# Mutations of a nanobody designed against Flammeovirga 3-hydroxyacyl-ACP dehydratase

The target was 3-hydroxyacyl-ACP dehydratase from Flammeovirga.

Target sequence: MLQQTDFFQVKELTKEENKFSAQISLNKEHEIFQGHFPGQPVTPGVCMLDIIKELCEQEYQKEVAVSAIKTIKFLSILDPQLQSEVVADVTVLKQENDTMEVKAELKDQEKAYFKFRGTFTDFE

Starting nanobody, numbered sequentially along the chain: QVQLQESGGGLVQAGGSLRLSCAASGSTFGIVGMGWYRQAPGKEREFVAGIFLGGVTQYADSVKGRFTISRDNAKNTVYLQMNSLKPEDTAVYYCAVADMSRGVEITEEYRGYHYWGQGTQVTVSS

Backbone model:
């Protein structure tokens, strides 16, 4: 769990019925950044997806796993030494039975780093 | 830089099976997706199967239920188990990798892979 290991912290979150926006801070001293590309820290792609997953688990009070990817884009390198404050915007497009289709973006005021559209399924 | 080495191709009779392997080496930490494409003579290269973050798999309709893609993260290796092979599956099979450091866009209609193997021939005789 990325939040449990202090990989990122939610500083502020606003939620509506089918969407939320979270202001988050990455811990640039986290060991994941130290070993991923030594000397040039980069947020791993799996971590950007896991941020979205954990926020969805928190906000909809369920445990999930990614089960389908309709779109995934890695647009810019997110280096926490250069920018540790980002916003996660998440919209739930469809929620049925044990599935949740979401559209998400991880960004700052100047650029997008990550975009995702896919399905999370309840995980036990 | 990522280097890809395919293996496992060959000649097999219709109804038979083959297992392709593709080992990735070099700067592999940025890999967010691995997949297989194939190209028959005179045709364009087409998507066969892919495996992405979270173990999410995708298959072309023509191979669903017959082919299974899997990954061994410890060996940085992707496998394609091909069962119930048909003459129409005859092609050169290419391994491909998407690397997040190069920018990645993957949708249902477009898969932007950055590194490609040399290919391995699969021939299915009737």
């Amino acid at each position: 769990m990325l939040q449990q290991t202090d990989f990122f912290q939610v500083k502020e979150l606003t939620k509506e019925e089918n969407k939320f926006s979270a202001q988050i801070s990455l811990n640039k001293e986290h060991e994941i950044f130290q070993g991923h590309f030594p000397g040039q820290p980069v947020t791993p792609g799996v971590c950007m997806l896991d941020i979205i997953k954990e926020l969805c688990e928190q906000e909809y009070q369920k445990e999930v796993a990614v089960s389908a990817i309709k779109t995934i884009k890695f647009l810019s390198i997110l280096d926490p030494q250069l920018q540790s404050e980002v916003v996660a915007d998440v919209t739930v497009l469809k929620q049925e039975n044990d599935t949740m289709e979401v559209k998400a973006e991880l960004k700052d005021q100047e650029k997008a780093y990550f975009k995702f559209r896919g399905t999370f399924t309840d995980f036990e | 830089q990522v280097q890809l080495q395919e293996s496992g191709g060959g000649l097999v009779q219709a109804g038979g099976s083959l297992r392709l392997s593709c080992a990735a080496s070099g700067s592999t930490f940025g890999i967010v997706g691995m997949g297989w494409y194939r190209q028959a003579p005179g045709k364009e290269r087409e998507f066969v199967a892919g495996i992405f973050l979270g173990g999410v798999t995708q298959y072309a309709d023509s191979v669903k239920g017959r082919f299974t893609i899997s990954r061994d993260n410890a060996k940085n290796t992707v496998y394609l188990q091909m069962n119930s092979l048909k003459p129409e599956d005859t092609a050169v099979y290419y391994c491909a990798v998407a690397d997040m450091s190069r920018g990645v866009e993957i949708t249902e209609e477009y898969r932007g892979y950055h590194y490609w193997g040399q290919g391995t021939q699969v021939t299915v005789s009737s």

All structures and effects on binding described here were computed, and none was measured.

## L53W

The first candidate placed tryptophan at binder Leu53, a CDR2 residue that lay against target Val46, Leu49 and Phe74. Predicted affinity decreased sharply, and the starting design remained the baseline. The model could not place the mutant reliably on the target, possibly because the indole ring was too large for this hydrophobic patch.

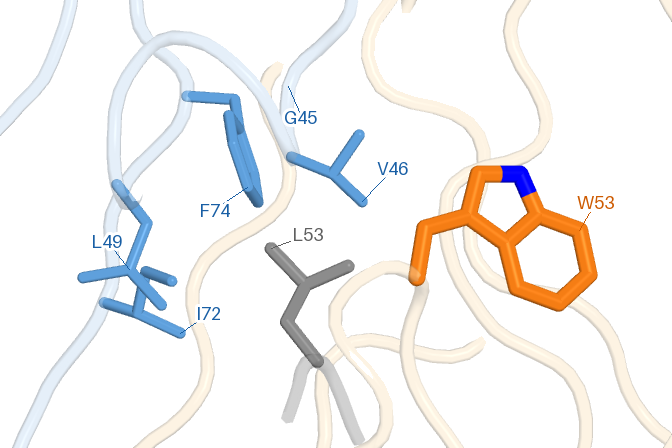
L53W near target Val46, Leu49 and Phe74, with the old side chain in gray, the new one in orange and target residues in blue. The close-ups each come from a single predicted structure, whose polar contacts are dashed; the description keeps to bonds found in a majority of the models.

## G55R

Binder Gly55 in CDR2, which had no consistent contact with the target, was changed to arginine. The mutation was predicted to be beneficial and entered the baseline. Arg55 formed a salt bridge with target Asp50 and rested against target Val66, while binder Met100 lost contact with target Pro44. The long, positive side chain probably helped by reaching an acidic group that glycine could not.

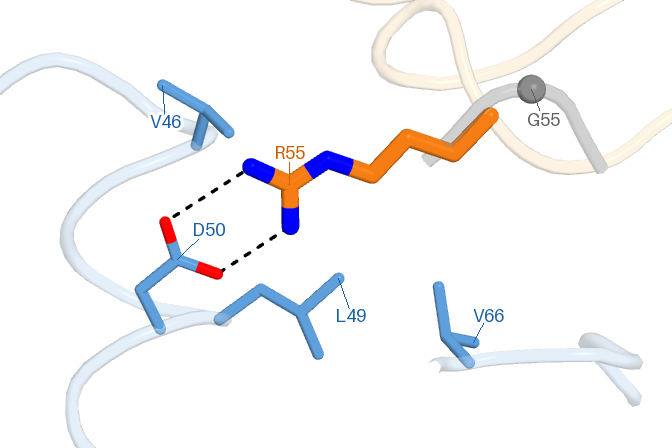
G55R with target Val46, Leu49, Asp50 and Val66.

## S27I

Isoleucine replaced binder Ser27, a CDR1 residue with no stable partner on the target. By the model, this candidate was less likely to bind, and it was dropped. Ile27 found no partner either. Binder Phe29 gained target Ile77, but binder Val56, Gln58 and Met100 lost contacts, suggesting an indirect effect on how the nanobody sat.

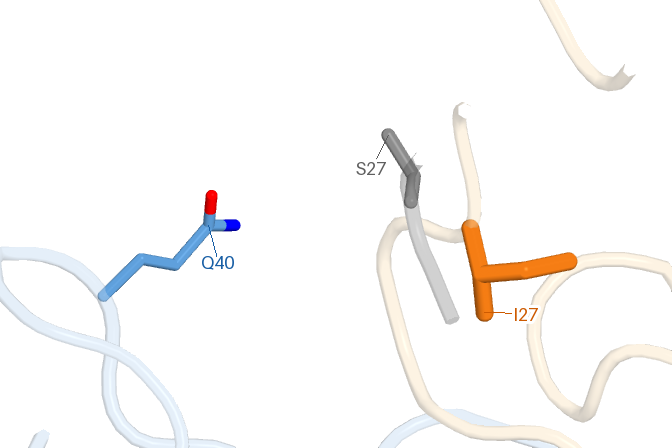
S27I shown with target Gln40.

## V32Y

Binder Val32 in CDR1, which contacted target Phe74, was mutated to tyrosine. The change was predicted to be strongly deleterious and was not kept. No reliable bound arrangement emerged. The space beside target Phe74 may have been too tight for an aromatic ring.

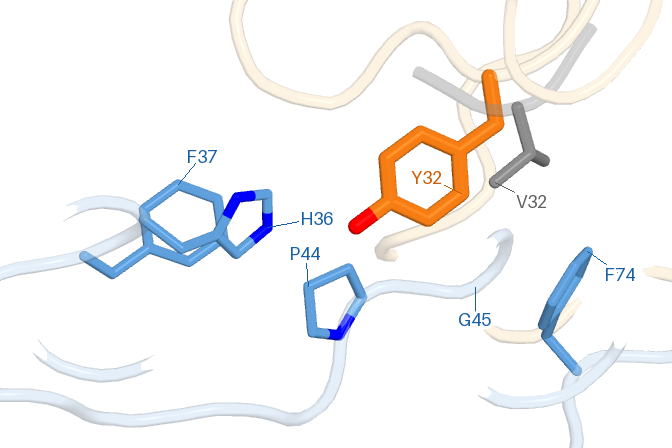
V32Y with target His36, Phe37, Pro44, Gly45 and Phe74.

## F52P

This candidate carried proline in place of binder Phe52, a CDR2 residue that only grazed target Ile69. Predicted affinity was essentially unchanged, so the baseline stood. Pro52 made fuller contact with target Ile69, while binder Met100 lost target Gly45. Any gain from closer packing may have been offset by that loss or by proline's constraint on the backbone.

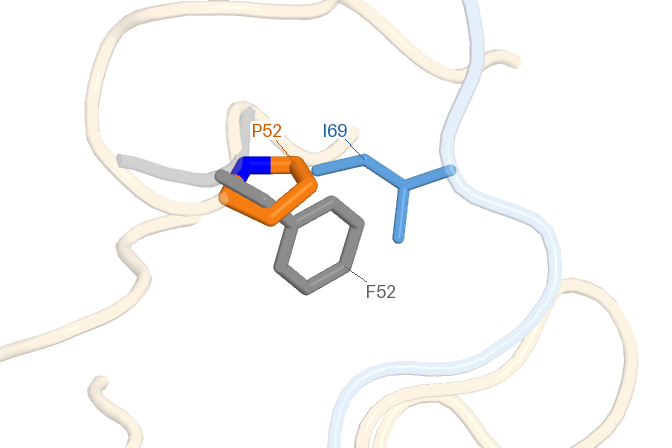
F52P beside target Ile69.

## S101L and G103P

Two binder CDR3 residues changed together: Ser101, in marginal contact with target Ile77, became leucine, and Gly103, in marginal contact with target Phe74, became proline. Predicted affinity increased, and both mutations joined G55R in the baseline.

Leu101 nestled against target Phe37, Val42 and Ile77, Pro103 remained at the fringe of target Phe74, and binder Met100 regained target Pro44. Leucine plausibly buried more hydrophobic surface, and proline may have stiffened the loop, but neither was tested alone.

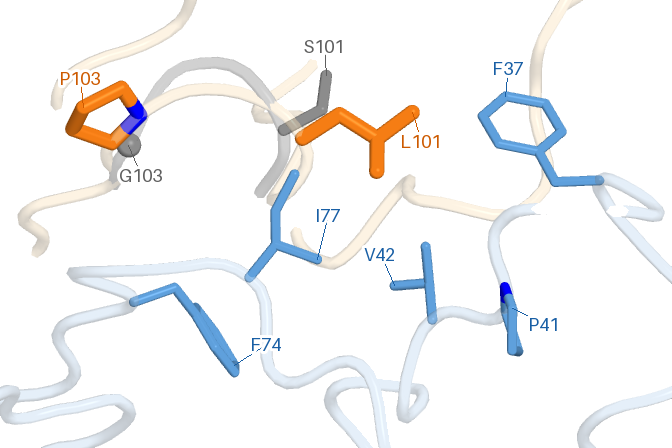
S101L and G103P with target Phe37, Val42, Phe74 and Ile77.

## L101I and R102T

Binder Leu101, which contacted target Phe37, Val42 and Ile77, became isoleucine, and binder Arg102, which brushed target Phe74, became threonine. The model found this candidate much less likely to bind, and both mutations were discarded. Ile101 retained only target Ile77, and Thr102 stayed peripheral. Isoleucine's branch close to the backbone may have fitted the patch poorly, although removing the arginine could also have contributed.

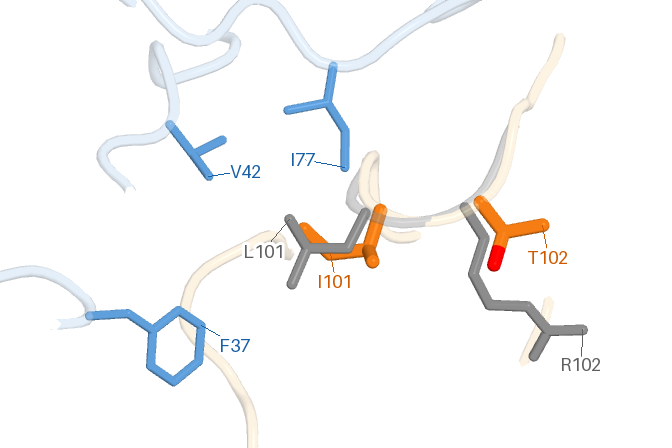
L101I and R102T with target Phe37, Val42 and Ile77.

## M100Q

Glutamine was substituted for binder Met100, which lay against target Pro44, Gly45 and Phe74. This CDR3 mutation was predicted to be neutral and was not adopted. Gln100 still contacted target Pro44 and Phe74 and hydrogen-bonded to the backbone of target Thr43 and Gly45. Those bonds perhaps only repaid the cost of removing a polar amide from water.

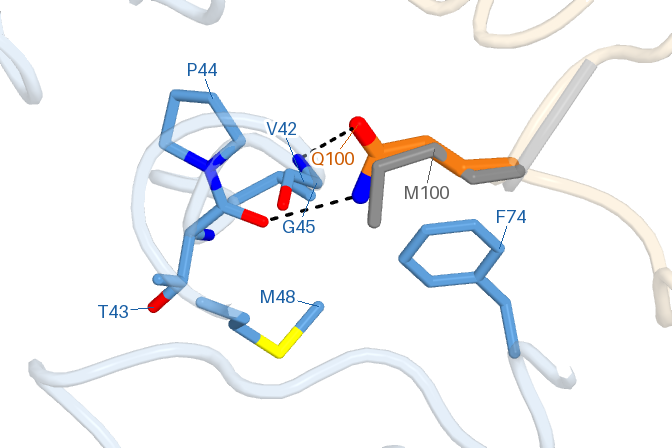
M100Q with target Thr43, Pro44, Gly45 and Phe74.

## I106L

Binder Ile106 in CDR3 was changed to leucine. It had met target Ile72 through both packing and a hydrogen bond between backbones. Predicted affinity decreased, and isoleucine was retained. Leu106 made the same interactions, so the contacts did not explain the difference.

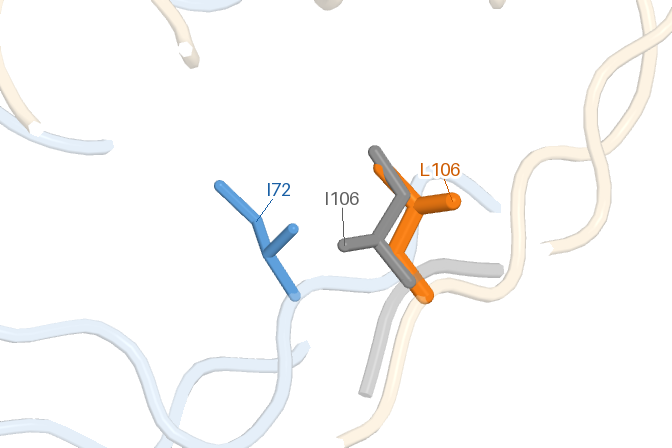
I106L beside target Ile72.

## F52V

Valine replaced binder Phe52, which still only grazed target Ile69. A large increase in predicted affinity followed, and F52V was added to the baseline.

Val52 contacted both target Ile69 and Ile72. Binder Leu53 exchanged target Ile72 for Phe74, and binder Thr107 gained target Thr71. Binder Val56 lost target Ser67, and binder Gln58 lost its hydrogen bond to the backbone of target Ile69. Compact valine probably fitted against the two isoleucines better than phenylalanine did. Unlike proline, it also retained a backbone NH and suited an extended strand.

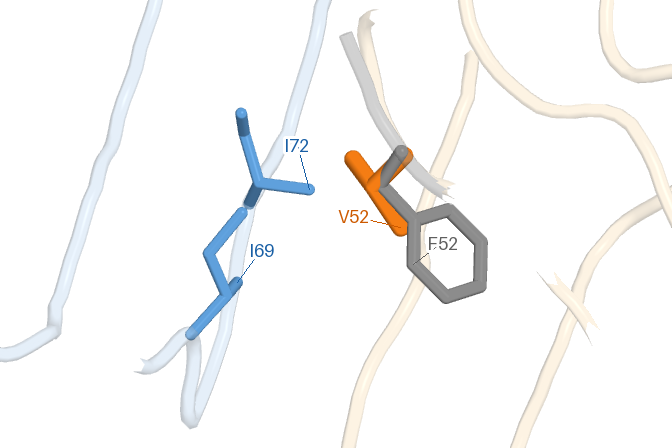
F52V with target Ile69 and Ile72.

## V32W

Binder Val32, in contact with target Phe74, was mutated to tryptophan. Predicted affinity fell steeply, and valine was kept. Trp32 reached target Ile72 as well as Phe74, and binder Gln58 and Met100 gained interactions. However, binder Phe29, Met100 and Leu101 lost target Val42, Phe74 and Ile77, respectively. Together with the tyrosine result, this suggested that a large ring here crowded its neighbors.

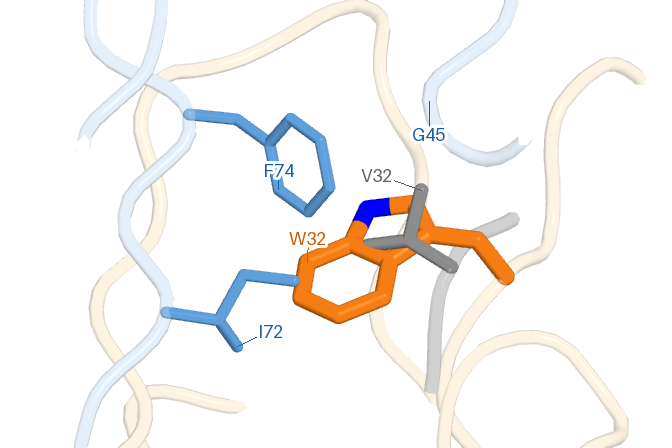
V32W with target Gly45, Ile72 and Phe74.

## E108F

Phenylalanine replaced binder Glu108, a CDR3 residue that lay along target Lys70 and shared a backbone hydrogen bond with it. The mutation was predicted to be highly deleterious and was rejected. Phe108 lost that bond and only skimmed the lysine, and binder Leu101 lost target Ile77, although some contacts formed elsewhere. Weaker backbone pairing was a likely cause, perhaps compounded by removing a negative charge near the lysine.

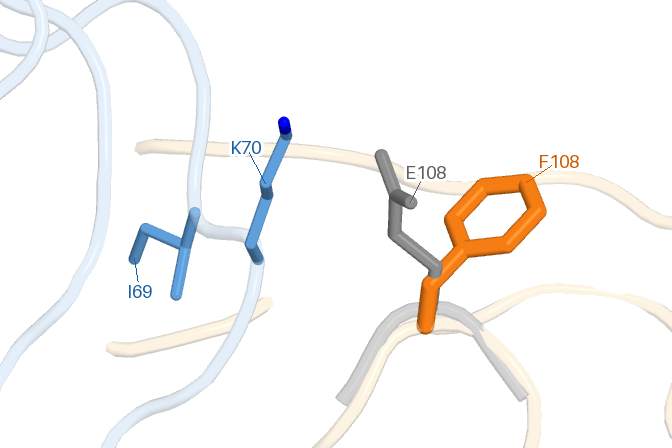
E108F with target Ile69 and Lys70.

## L53I and I106N

Binder Leu53, which contacted target Gly45, Val46, Leu49 and Phe74, became isoleucine, while binder Ile106, hydrogen-bonded through its backbone to target Ile72, became asparagine. This candidate was far less likely to bind, by the model, and the baseline was unchanged. The predicted complex was too uncertain to assign contacts. Altered branching at position 53, added polarity at position 106, or both could have been responsible.

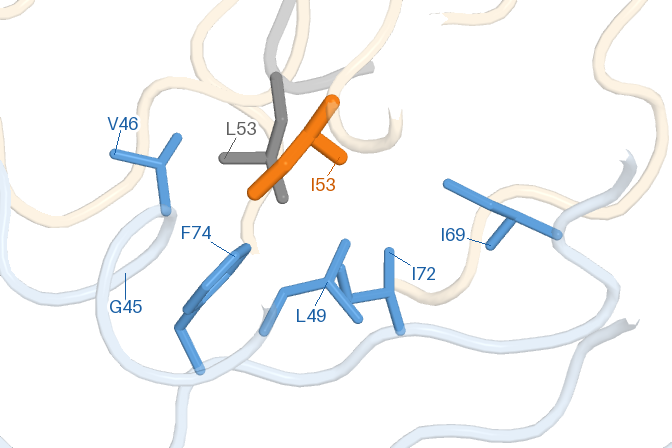
L53I with target Gly45, Val46, Leu49 and Phe74.

## T107L

Binder Thr107 in CDR3, which rested against target Thr71, was changed to leucine. Predicted affinity decreased greatly, so threonine stayed. Leu107 kept the same partner. Binder Val52 lost target Ile72, while binder Ile106 gained it and binder Met100 gained target Gly45. These shifts did not readily explain so large an effect; threonine's preference for an extended backbone may have mattered.

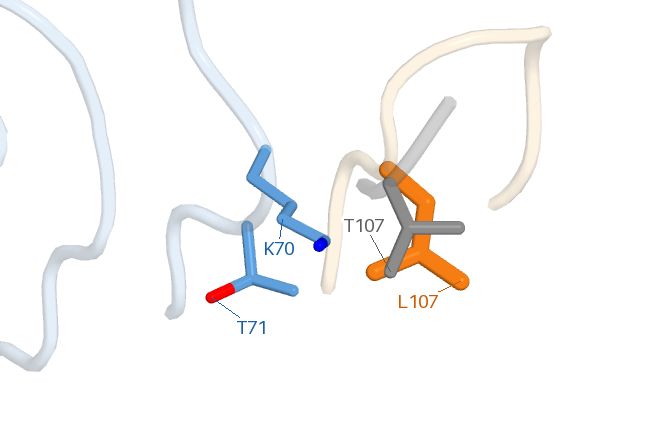
T107L with target Lys70 and Thr71.

## F29K

Lysine replaced binder Phe29, a CDR1 residue in contact with target His36, Phe37 and Val42. The model judged the candidate about as likely to bind as the baseline, which was retained. Lys29 kept contact with target Phe37, hydrogen-bonded to the backbone of target Gly35 and used its own backbone to bond with target His36. Binder Met100 and Leu101 gained target Gly45 and Phe37, respectively. These interactions apparently compensated for the lost ring.

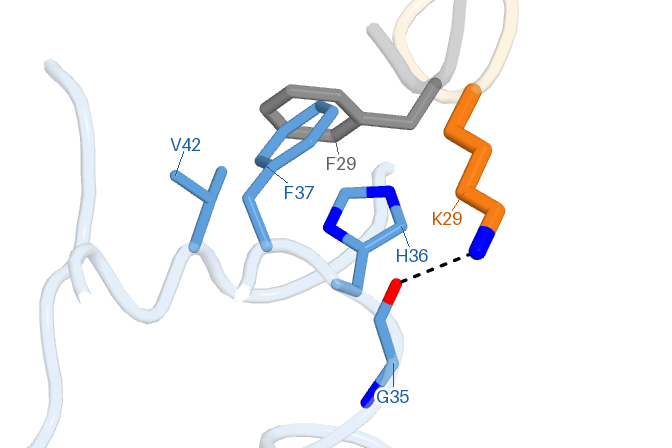
F29K with target Gly35, His36, Phe37 and Val42.

## L53V

Binder Leu53, seated against target Gly45, Val46, Leu49 and Phe74, was shortened to valine. The mutation was predicted to be deleterious and was set aside. Val53 made only glancing contacts across the patch, and binder Val52 lost target Ile72. Valine was probably too short for a site where tryptophan had seemed too large.

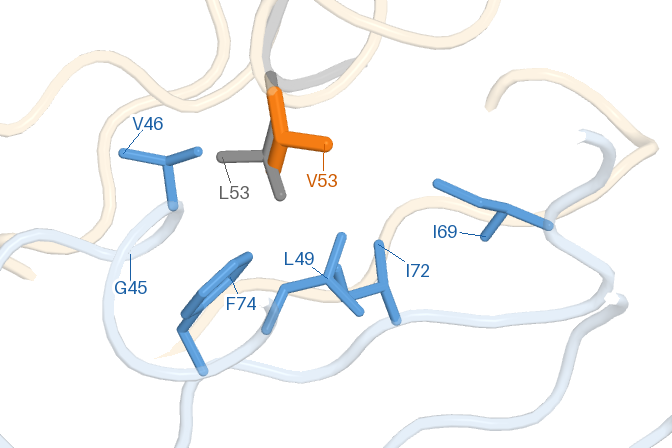
L53V with target Val46, Leu49, Ile69, Ile72 and Phe74.

## F29Y and V104I

Binder Phe29, which contacted target His36, Phe37 and Val42, became tyrosine. Binder Val104, which lay against target Phe74 and shared a backbone hydrogen bond with it, became isoleucine. Predicted affinity decreased, and neither mutation was kept. Both new residues preserved those interactions, but binder Val52 lost target Ile72 and binder Leu101 lost target Ile77. Added bulk at either position may have disturbed nearby packing.

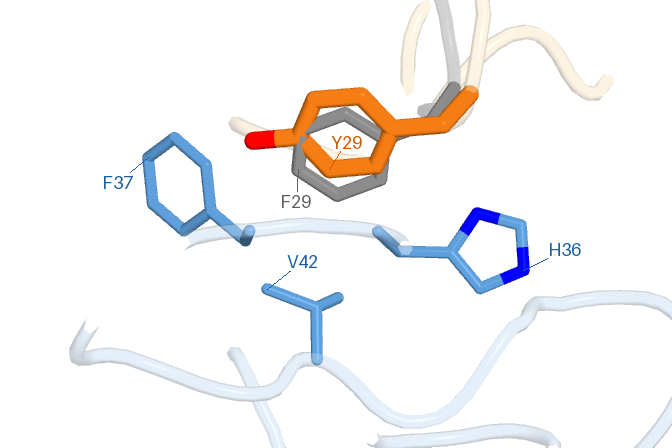
F29Y with target His36, Phe37 and Val42.

## The final design: F52V, G55R, S101L and G103P

The best design carried these four mutations. Its predicted affinity was far higher than that of the starting nanobody, and its interface was modelled with confidence.

Final sequence: QVQLQESGGGLVQAGGSLRLSCAASGSTFGIVGMGWYRQAPGKEREFVAGIVLGRVTQYADSVKGRFTISRDNAKNTVYLQMNSLKPEDTAVYYCAVADMLRPVEITEEYRGYHYWGQGTQVTVSS

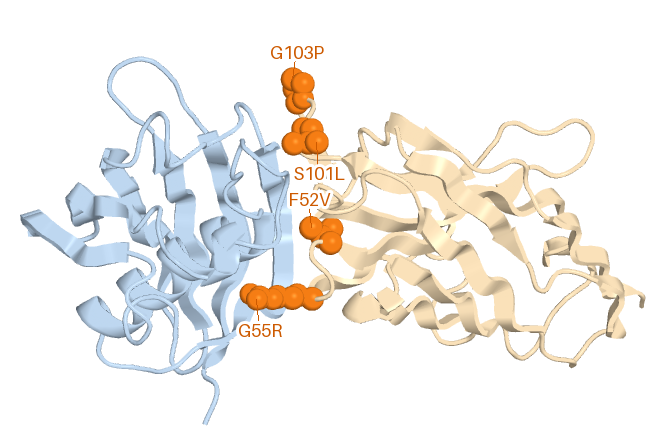
The final complex, with the target in pale blue, the binder in pale orange and side chains that differ from the start as orange spheres.

## What the predictions favored

In CDR2, the predictions favored closely fitted aliphatic side chains. Binder Val52 met target Ile69 and Ile72, binder Leu53 met target Gly45, Val46, Leu49 and Phe74, and binder Val56, never varied, covered target Val66, Ala68 and Ile69. Arginine at binder position 55 supplied a charge complementary to target Asp50.

In CDR3, they favored preserving binder residues 104 to 108, which ran along the target strand from Phe74 to Lys70 with backbone hydrogen bonds from binder Val104, Ile106 and Glu108. Binder Leu101, introduced together with Pro103, added hydrophobic contact with target Val42 and Ile77. Polar alternatives that formed hydrogen bonds, lysine at binder position 29 and glutamine at 100, were tolerated without predicted gain.

The model disfavored large aromatic residues in place of binder Val32, Leu53 or Glu108, a shorter side chain at position 53, and leucine in place of the β-branched Ile106 or Thr107. Against this target, predicted affinity appeared to depend more on side-chain size and shape than on hydrophobicity alone.